Swapping residues in a nanobody against a Gp49-like protein

The target was the phage-derived Gp49-like protein from Bacteroidota: MNESSDVRKVIIFGEHFWEFYNAQTPKIKERINWTIKLIKTVERVPTKYLKNITGTTLYEMRMISGTNIYRIFCFFDKGKLVVVLNGFQKKSQKTPKNEIKLAEKLQKQYYDEQN

The starting nanobody, numbered sequentially along its chain, was: QVQLVESGGGLVQAGGSLRLSCAASGRTERISHMGWFRQAQGKEREFVATIEWLLGNTYYTNSVKGRFTISRDDATNTVYLQMNSLKPEDTAIYYCAARKTSRGRRVDEADKYDYWGQGTQVTVSS

The predicted pose of the binder on its target:
């Protein structure tokens, strides 16, 4: 019933997001869950919560809790499917290049696999 | 680390229904998927259904779509398989299985499931 009202499906690919998620406090997990629900249910997600990474096909989910900044990388597969890849706590103003490279590797792996 | 206990199997006439249950205990916090495989006599184990625990996405093999429904109860770490409109070809041992991580796009590969129950027999007679 609830899923018939969704405008997008969200899936998790690979193990990296699970490692990140399971390491978070309940408060941060609730914030992640809320942001994913927003992506599932709102046709136009504000850039405060979801923004393209310039020069790539990747998107970052954007969350803040107090002074702590979190990012989760994802991409769109054929319009309405969002594939979640990895997440991290942002420790500086710049997004770590290693996390972008990991997301790009996971995205390639996703497309290389058959369902 | 994780123990899976199935129940609900049995003998039923074609067209009937059964509900399987699988309760998980132990270190369940990293389970990403829980679901069901089945194995008929003389055949290889095949995927039936699974549910992704965090987001609630469900997946079914084609032969059971519309007849079987997988669901979960977070409070008891239990997954259910409601099997309706049962056919003789559904006869098999049904195994509960749990998977710690999503290692790839496919959720239907038995070798990617880390924990298994002992199985429960489902027999559908004409």
């Amino acid at each position: 019933m609830n899923e018939s009202s969704d405008v997008r499906k969200v899936i998790i690919f690979g193990e990296h997001f699970w490692e990140f998620y399971n390491a978070q406090t309940p408060k941060i997990k609730e914030r992640i869950n809320w942001t994913i629900k927003l992506i599932k249910t709102v046709e136009r997600v504000p850039t405060k919560y979801l923004k393209n990474i310039t020069g790539t096909t990747l998107y970052e989910m954007r969350m803040i809790s107090g002074t702590n900044i979190y990012r989760i990388f994802c991409f769109f597969d054929k319009g309405k499917l969002v594939v979640v890849l990895n997440g991290f706590q942002k420790k500086s103003q710049k997004t770590p290049k290693n996390e972008i490279k990991l997301a790009e590797k996971l995205q390639k792996q996703y497309y290389d696999e058959q369902n | 680390q994780v123990q899976l206990v199935e129940s609900g199997g049995g003998l039923v006439q074609a067209g009937g229904s059964l509900r399987l249950s699988c309760a998980a205990s132990g270190r369940t916090e990293r389970i990403s998927h829980m679901g069901w495989f089945r194995q008929a006599q003389g055949k290889e184990r095949e995927f039936v259904a699974t549910i992704e625990w965090l987001l609630g996405n469900t997946y079914y093999t084609n032969s059971v779509k519309g007849r079987f429904t997988i669901s979960r109860d977070d409070a008891t770490n239990t997954v259910y398989l409601q099997m309706n409109s049962l056919k003789p070809e559904d006869t098999a041992i049904y195994y509960c299985a749990a998977r710690k991580t999503s290692r790839g796009r496919r959720v239907d590969e038995a070798d990617k499931y880390d924990y298994w129950g002992q199985g429960t027999q489902v027999t559908v007679s004409s």

Nothing was measured in a lab, so all structures and effects described here were computed.

1. The first mutant changed L to I at position 54 and L to S at position 55, and was predicted to bind far more weakly than the starting design, the initial baseline. In CDR2, L54 had nestled against target I12, F17, W18 and Y21, and L55 against V10, I11, I12 and I36. The mutant could not be placed reliably, perhaps because a reshaped side chain and a small polar one covered this hydrophobic surface poorly.

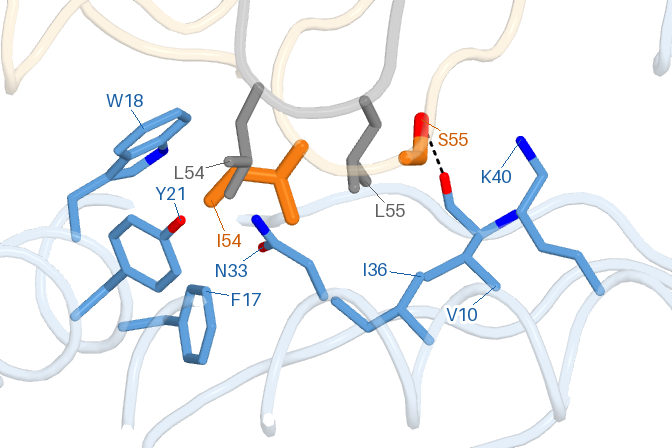
L to I at position 54 and L to S at position 55 near target V10, F17, W18, Y21 and I36, with old side chains gray, new ones orange and target residues blue. These views use one predicted model apiece and draw its polar contacts as dashes; a bond that most other predictions lack is treated as absent in the text.

2. Swapping R to T at position 30 and K to G at position 112 was strongly disfavored by the calculation. R30 in CDR1 had only grazed target E19 and N22, and K112 in CDR3 had no lasting contact. Such marginal roles did not explain why the predicted binding mode became uncertain.

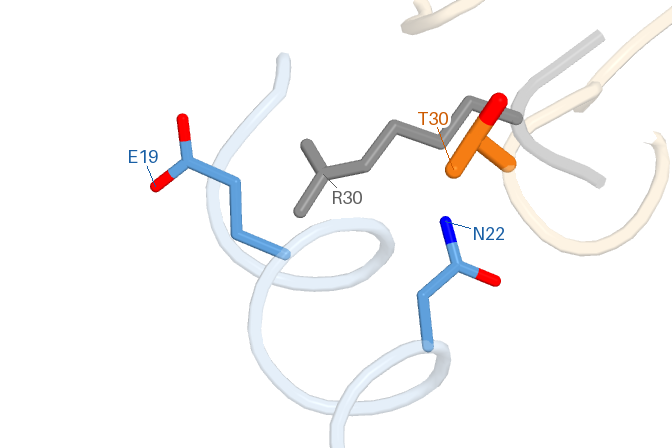
R to T at position 30, beside target E19 and N22.

3. Y to F at position 59, with G to A at position 104, was predicted to weaken binding greatly. Y59 had brushed target K9 and I11, and G104 had brushed F13 and E113. No dependable arrangement emerged, and these faint contacts offered little explanation.

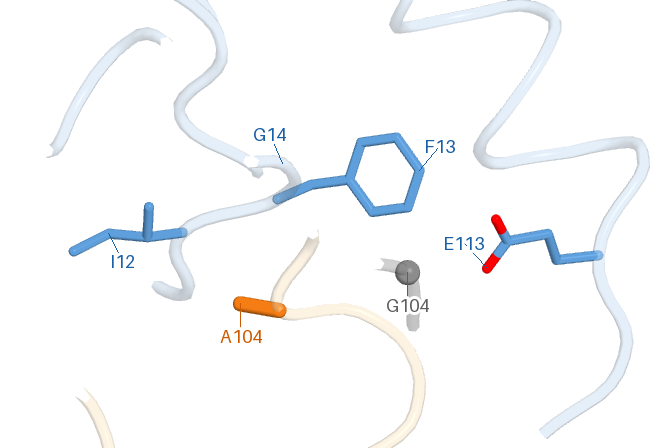
G to A at position 104, overlaid on the earlier design's pose near target F13, G14 and E113.

4. The calculation heavily disfavored L to Q at position 55 combined with N to Y at position 57. N57 had rested on target K9 and hydrogen-bonded to the backbone of V10, in a strand. The mutant's placement was uncertain. Bulky tyrosine may have broken that bond, while glutamine brought a polar amide to the hydrophobic site of L55.

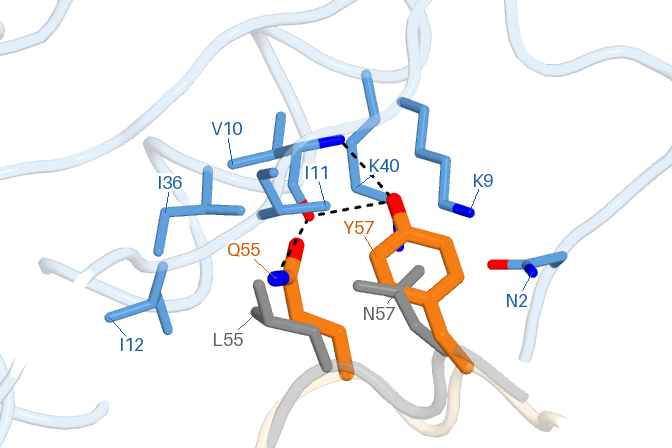
L to Q at position 55 and N to Y at position 57, with target K9, V10, I11, I12 and I36.

5. Changing E to P at position 52 and S to N at position 102 was predicted to diminish binding sharply. E52 had leaned on target W18, while S102 had skimmed F13, G14 and E15. No convincing complex was found. Proline restricts the backbone and may have distorted CDR2, though either swap could have been responsible.

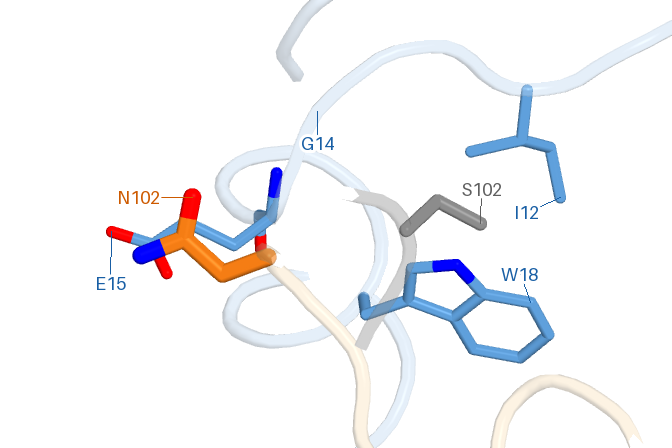
S to N at position 102, overlaid on the earlier design's pose near target G14, E15 and W18.

6. A mutant carrying L to D at position 55 and S to T at position 102 was predicted to bind much more weakly. It had no reliable fit. Aspartate would have put a charge where leucine met target V10, I11, I12 and I36, and burying a charge among hydrophobic groups is usually costly.

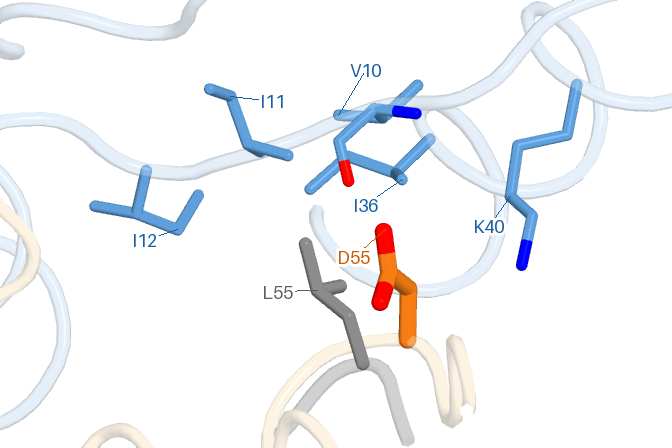
L to D at position 55, facing target V10, I11, I12 and I36.

7. L to V at position 54, together with S to A at position 102, was disfavored by the calculation. Its position on the target was unresolved. Shorter valine may have failed to reach the aromatic residues that L54 had touched, but the lost serine hydroxyl could also have mattered.

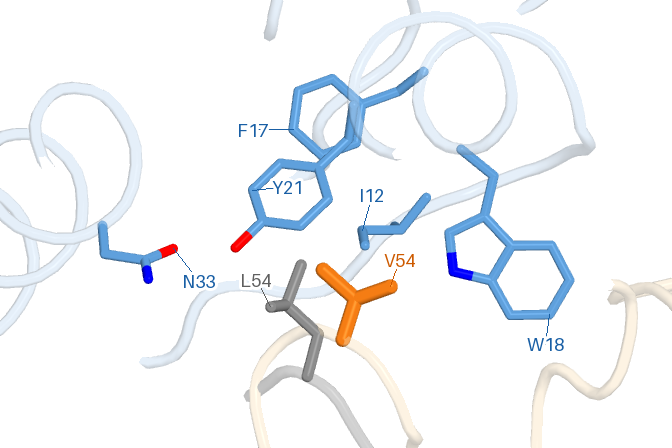
L to V at position 54, near target I12, F17, W18 and Y21.

8. Pairing R to K at position 30 with T to E at position 101 was predicted to weaken binding. T101 in CDR3 had lain against target E15, so a glutamate there may have been repelled. Without a trustworthy model of this complex, that remained an inference.

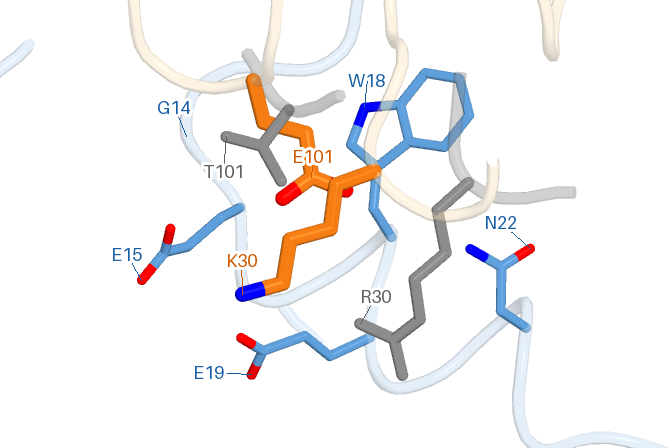
T to E at position 101 and R to K at position 30, with target E15, W18, E19 and N22.

9. G to L at position 56 and E to L at position 109 were together predicted to boost binding greatly, and this mutant became the baseline. Neither position, in CDR2 and CDR3 respectively, held a steady contact before or after. Any effect was presumably indirect, perhaps through the shape of the loops.

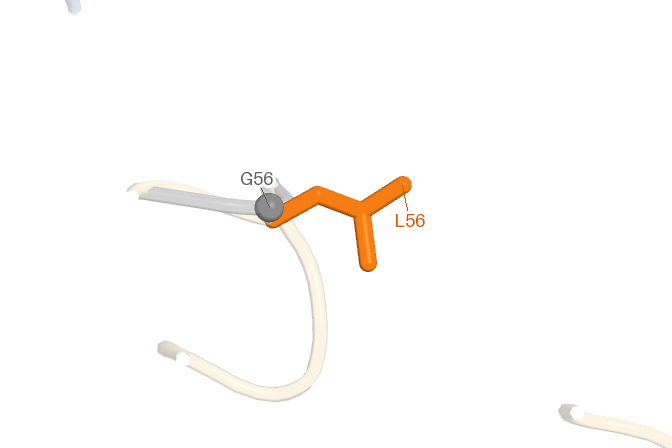
G to L at position 56, with no target residue near enough to draw.

10. Swapping E to S at position 29 and R to K at position 30 left predicted binding essentially unchanged, and the baseline stayed. Residue 29 hydrogen-bonded to target N22 through its backbone, which serine did equally well, and residue 30 stayed clear of the target. Elsewhere, binder R105 gained a salt bridge with target D77 but lost a hydrogen bond to the E113 backbone.

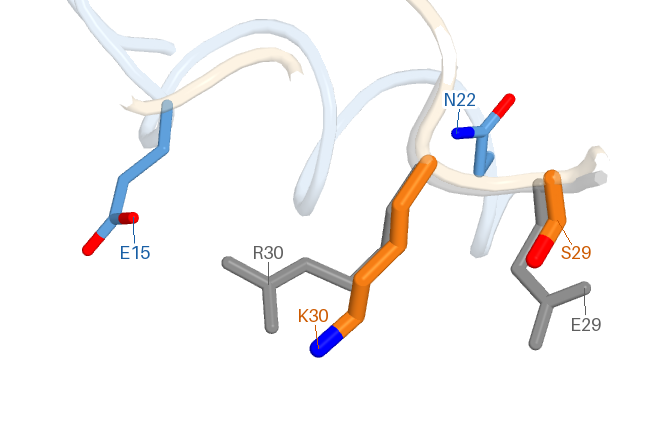
E to S at position 29 and R to K at position 30, near target E15 and N22.

11. The calculation favored W to T at position 53 with T to Y at position 101, and both swaps joined the baseline. Residue 53 only grazed target W18 in either form. T101 had touched target E15 and W18, whereas Y101 also reached E19. A broad, uncharged ring plausibly suited this helix face, although its effect was not isolated.

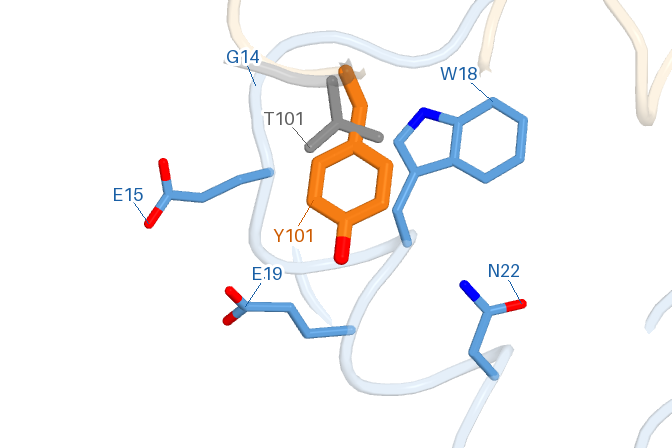
T to Y at position 101, alongside target E15, W18 and E19.

12. With Y to W at position 101 and R to G at position 105, the nanobody was predicted to bind more weakly. W101 kept the tyrosine's partners. R105, however, had lain against target F13, Y110 and E113 and hydrogen-bonded to the latter two, and glycine kept none of this, making it the likelier cause. The bond from binder E29 to target N22 also vanished.

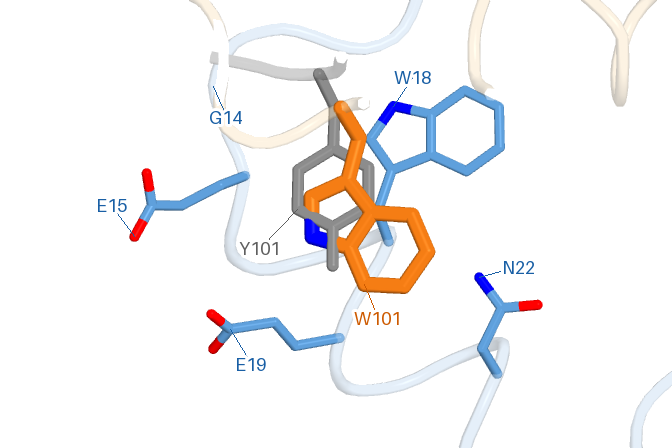
Y to W at position 101, alongside target E15, W18 and E19.

13. E to D at position 29, with L to G at position 56, made no appreciable difference to predicted binding, so the baseline was kept. D29 preserved the backbone bond to target N22, and residue 56 remained out of contact. Because restoring glycine seemed to cost little, binder L109 probably accounted for the gain in mutant 9.

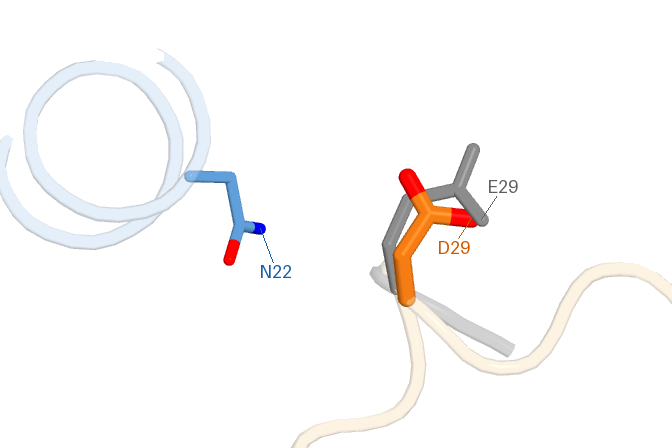
E to D at position 29, next to target N22.

14. Swapping E to L at position 29 and R to Y at position 105 was predicted to diminish binding. L29 touched target N22 but lacked the backbone bond. Y105 still covered target F13, Y110 and E113, added Q114 and kept its own backbone's bond to E113, yet lost arginine's hydrogen bonds to Y110. Packing apparently could not replace the missing polar contacts.

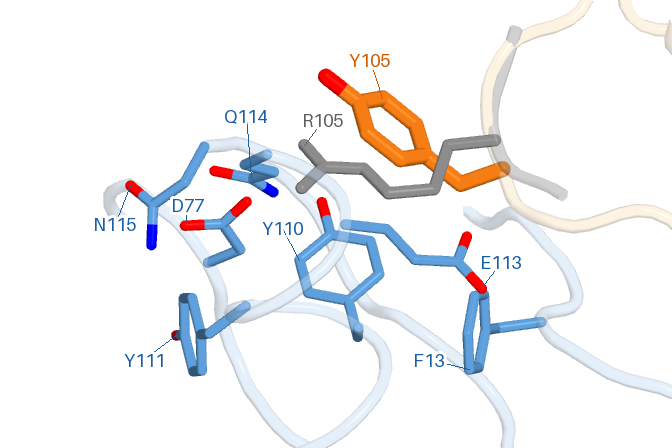
R to Y at position 105, among target F13, D77, Y110, E113 and Q114.

15. L to A at position 55 plus Y to R at position 59 was strongly disfavored by the calculation. A55 gave up the leucine's hydrophobic contacts and instead made a backbone hydrogen bond to target K40, while R59 lost tyrosine's light touch on K9 and I11. Binder L54 picked up target I12, and R105 traded its hydrogen bonds to Y110 and E113 for a salt bridge with E113. As in the earlier mutants at position 55, the hydrophobic patch seemed to need leucine's nonpolar bulk.

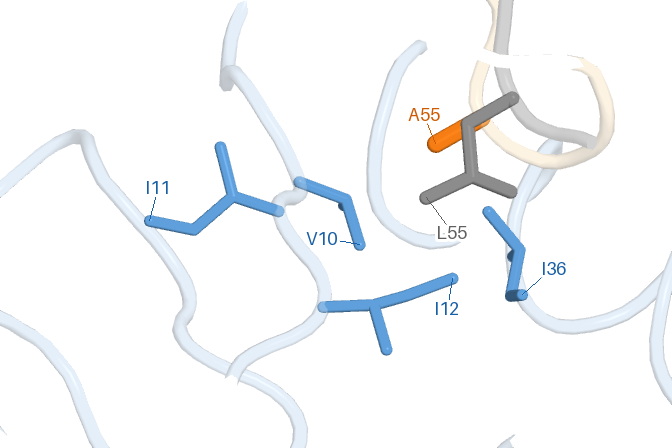
L to A at position 55, facing target V10, I11, I12 and I36.

16. Changing I to V at position 31 and G to R at position 104 was predicted to strengthen binding, and this mutant became the baseline. Residue 31 brushed target W18 as before. Where glycine had barely reached target E113, R104 formed a salt bridge with it, and binder R105 gained another with D77. These pairings probably outweighed a new close approach between binder R103 and the like-charged target K105.

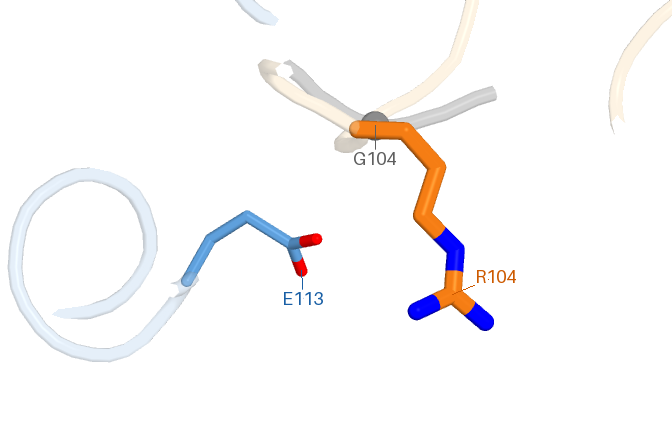
G to R at position 104, beside target E113.

17. L to Y at position 54, with R to T at position 106, was predicted to bind far more weakly. Y54 kept target W18 and Y21, added F17, N33 and I36, and hydrogen-bonded to N33, while T106 touched N115 as arginine had. However, binder Y101 lost target E19, and R103 lost its packing against target Q109. The larger ring may have shifted the nanobody, so added local contacts did not mean a better predicted interface.

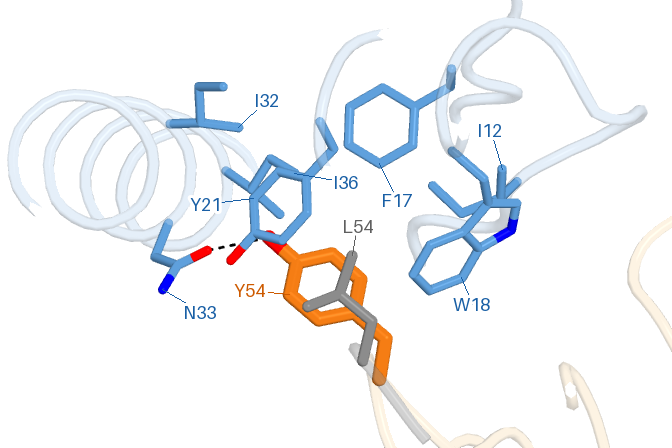
L to Y at position 54, among target F17, W18, Y21, N33 and I36.

Mutant 16 was the best design overall, with a confidently modelled interface and much tighter predicted binding than the start. It carried the swaps to V31, T53, L56, Y101, R104 and L109: QVQLVESGGGLVQAGGSLRLSCAASGRTERVSHMGWFRQAQGKEREFVATIETLLLNTYYTNSVKGRFTISRDDATNTVYLQMNSLKPEDTAIYYCAARKYSRRRRVDLADKYDYWGQGTQVTVSS

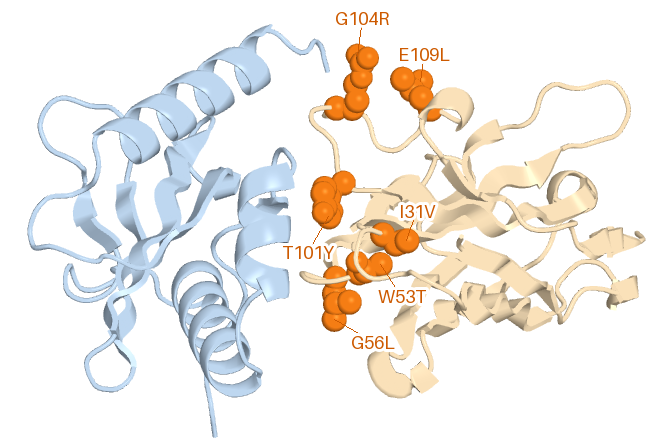
The final complex, with the target pale blue, the nanobody pale orange and side chains that differ from the start as orange spheres.

The predictions favored a binder with leucine at position 54 against target W18 and Y21, leucine at 55 against V10, I11, I12 and I36, and N57 bonded to the V10 backbone. In CDR3, they favored an aromatic residue at 101 across target E15, W18 and E19, and arginines at 103, 104 and 105 paired with target E15, E113 and D77, with R105 also holding Y110. Leucine at binder position 109 appeared useful without touching the target, and position 29 accepted E, S or D, all of which kept the backbone bond to target N22. Since swaps always came in pairs, individual verdicts were tentative, but the calculation argued against small or polar residues at 55, reshaping or enlarging 54, an acid at 101 and removing the arginine at 105.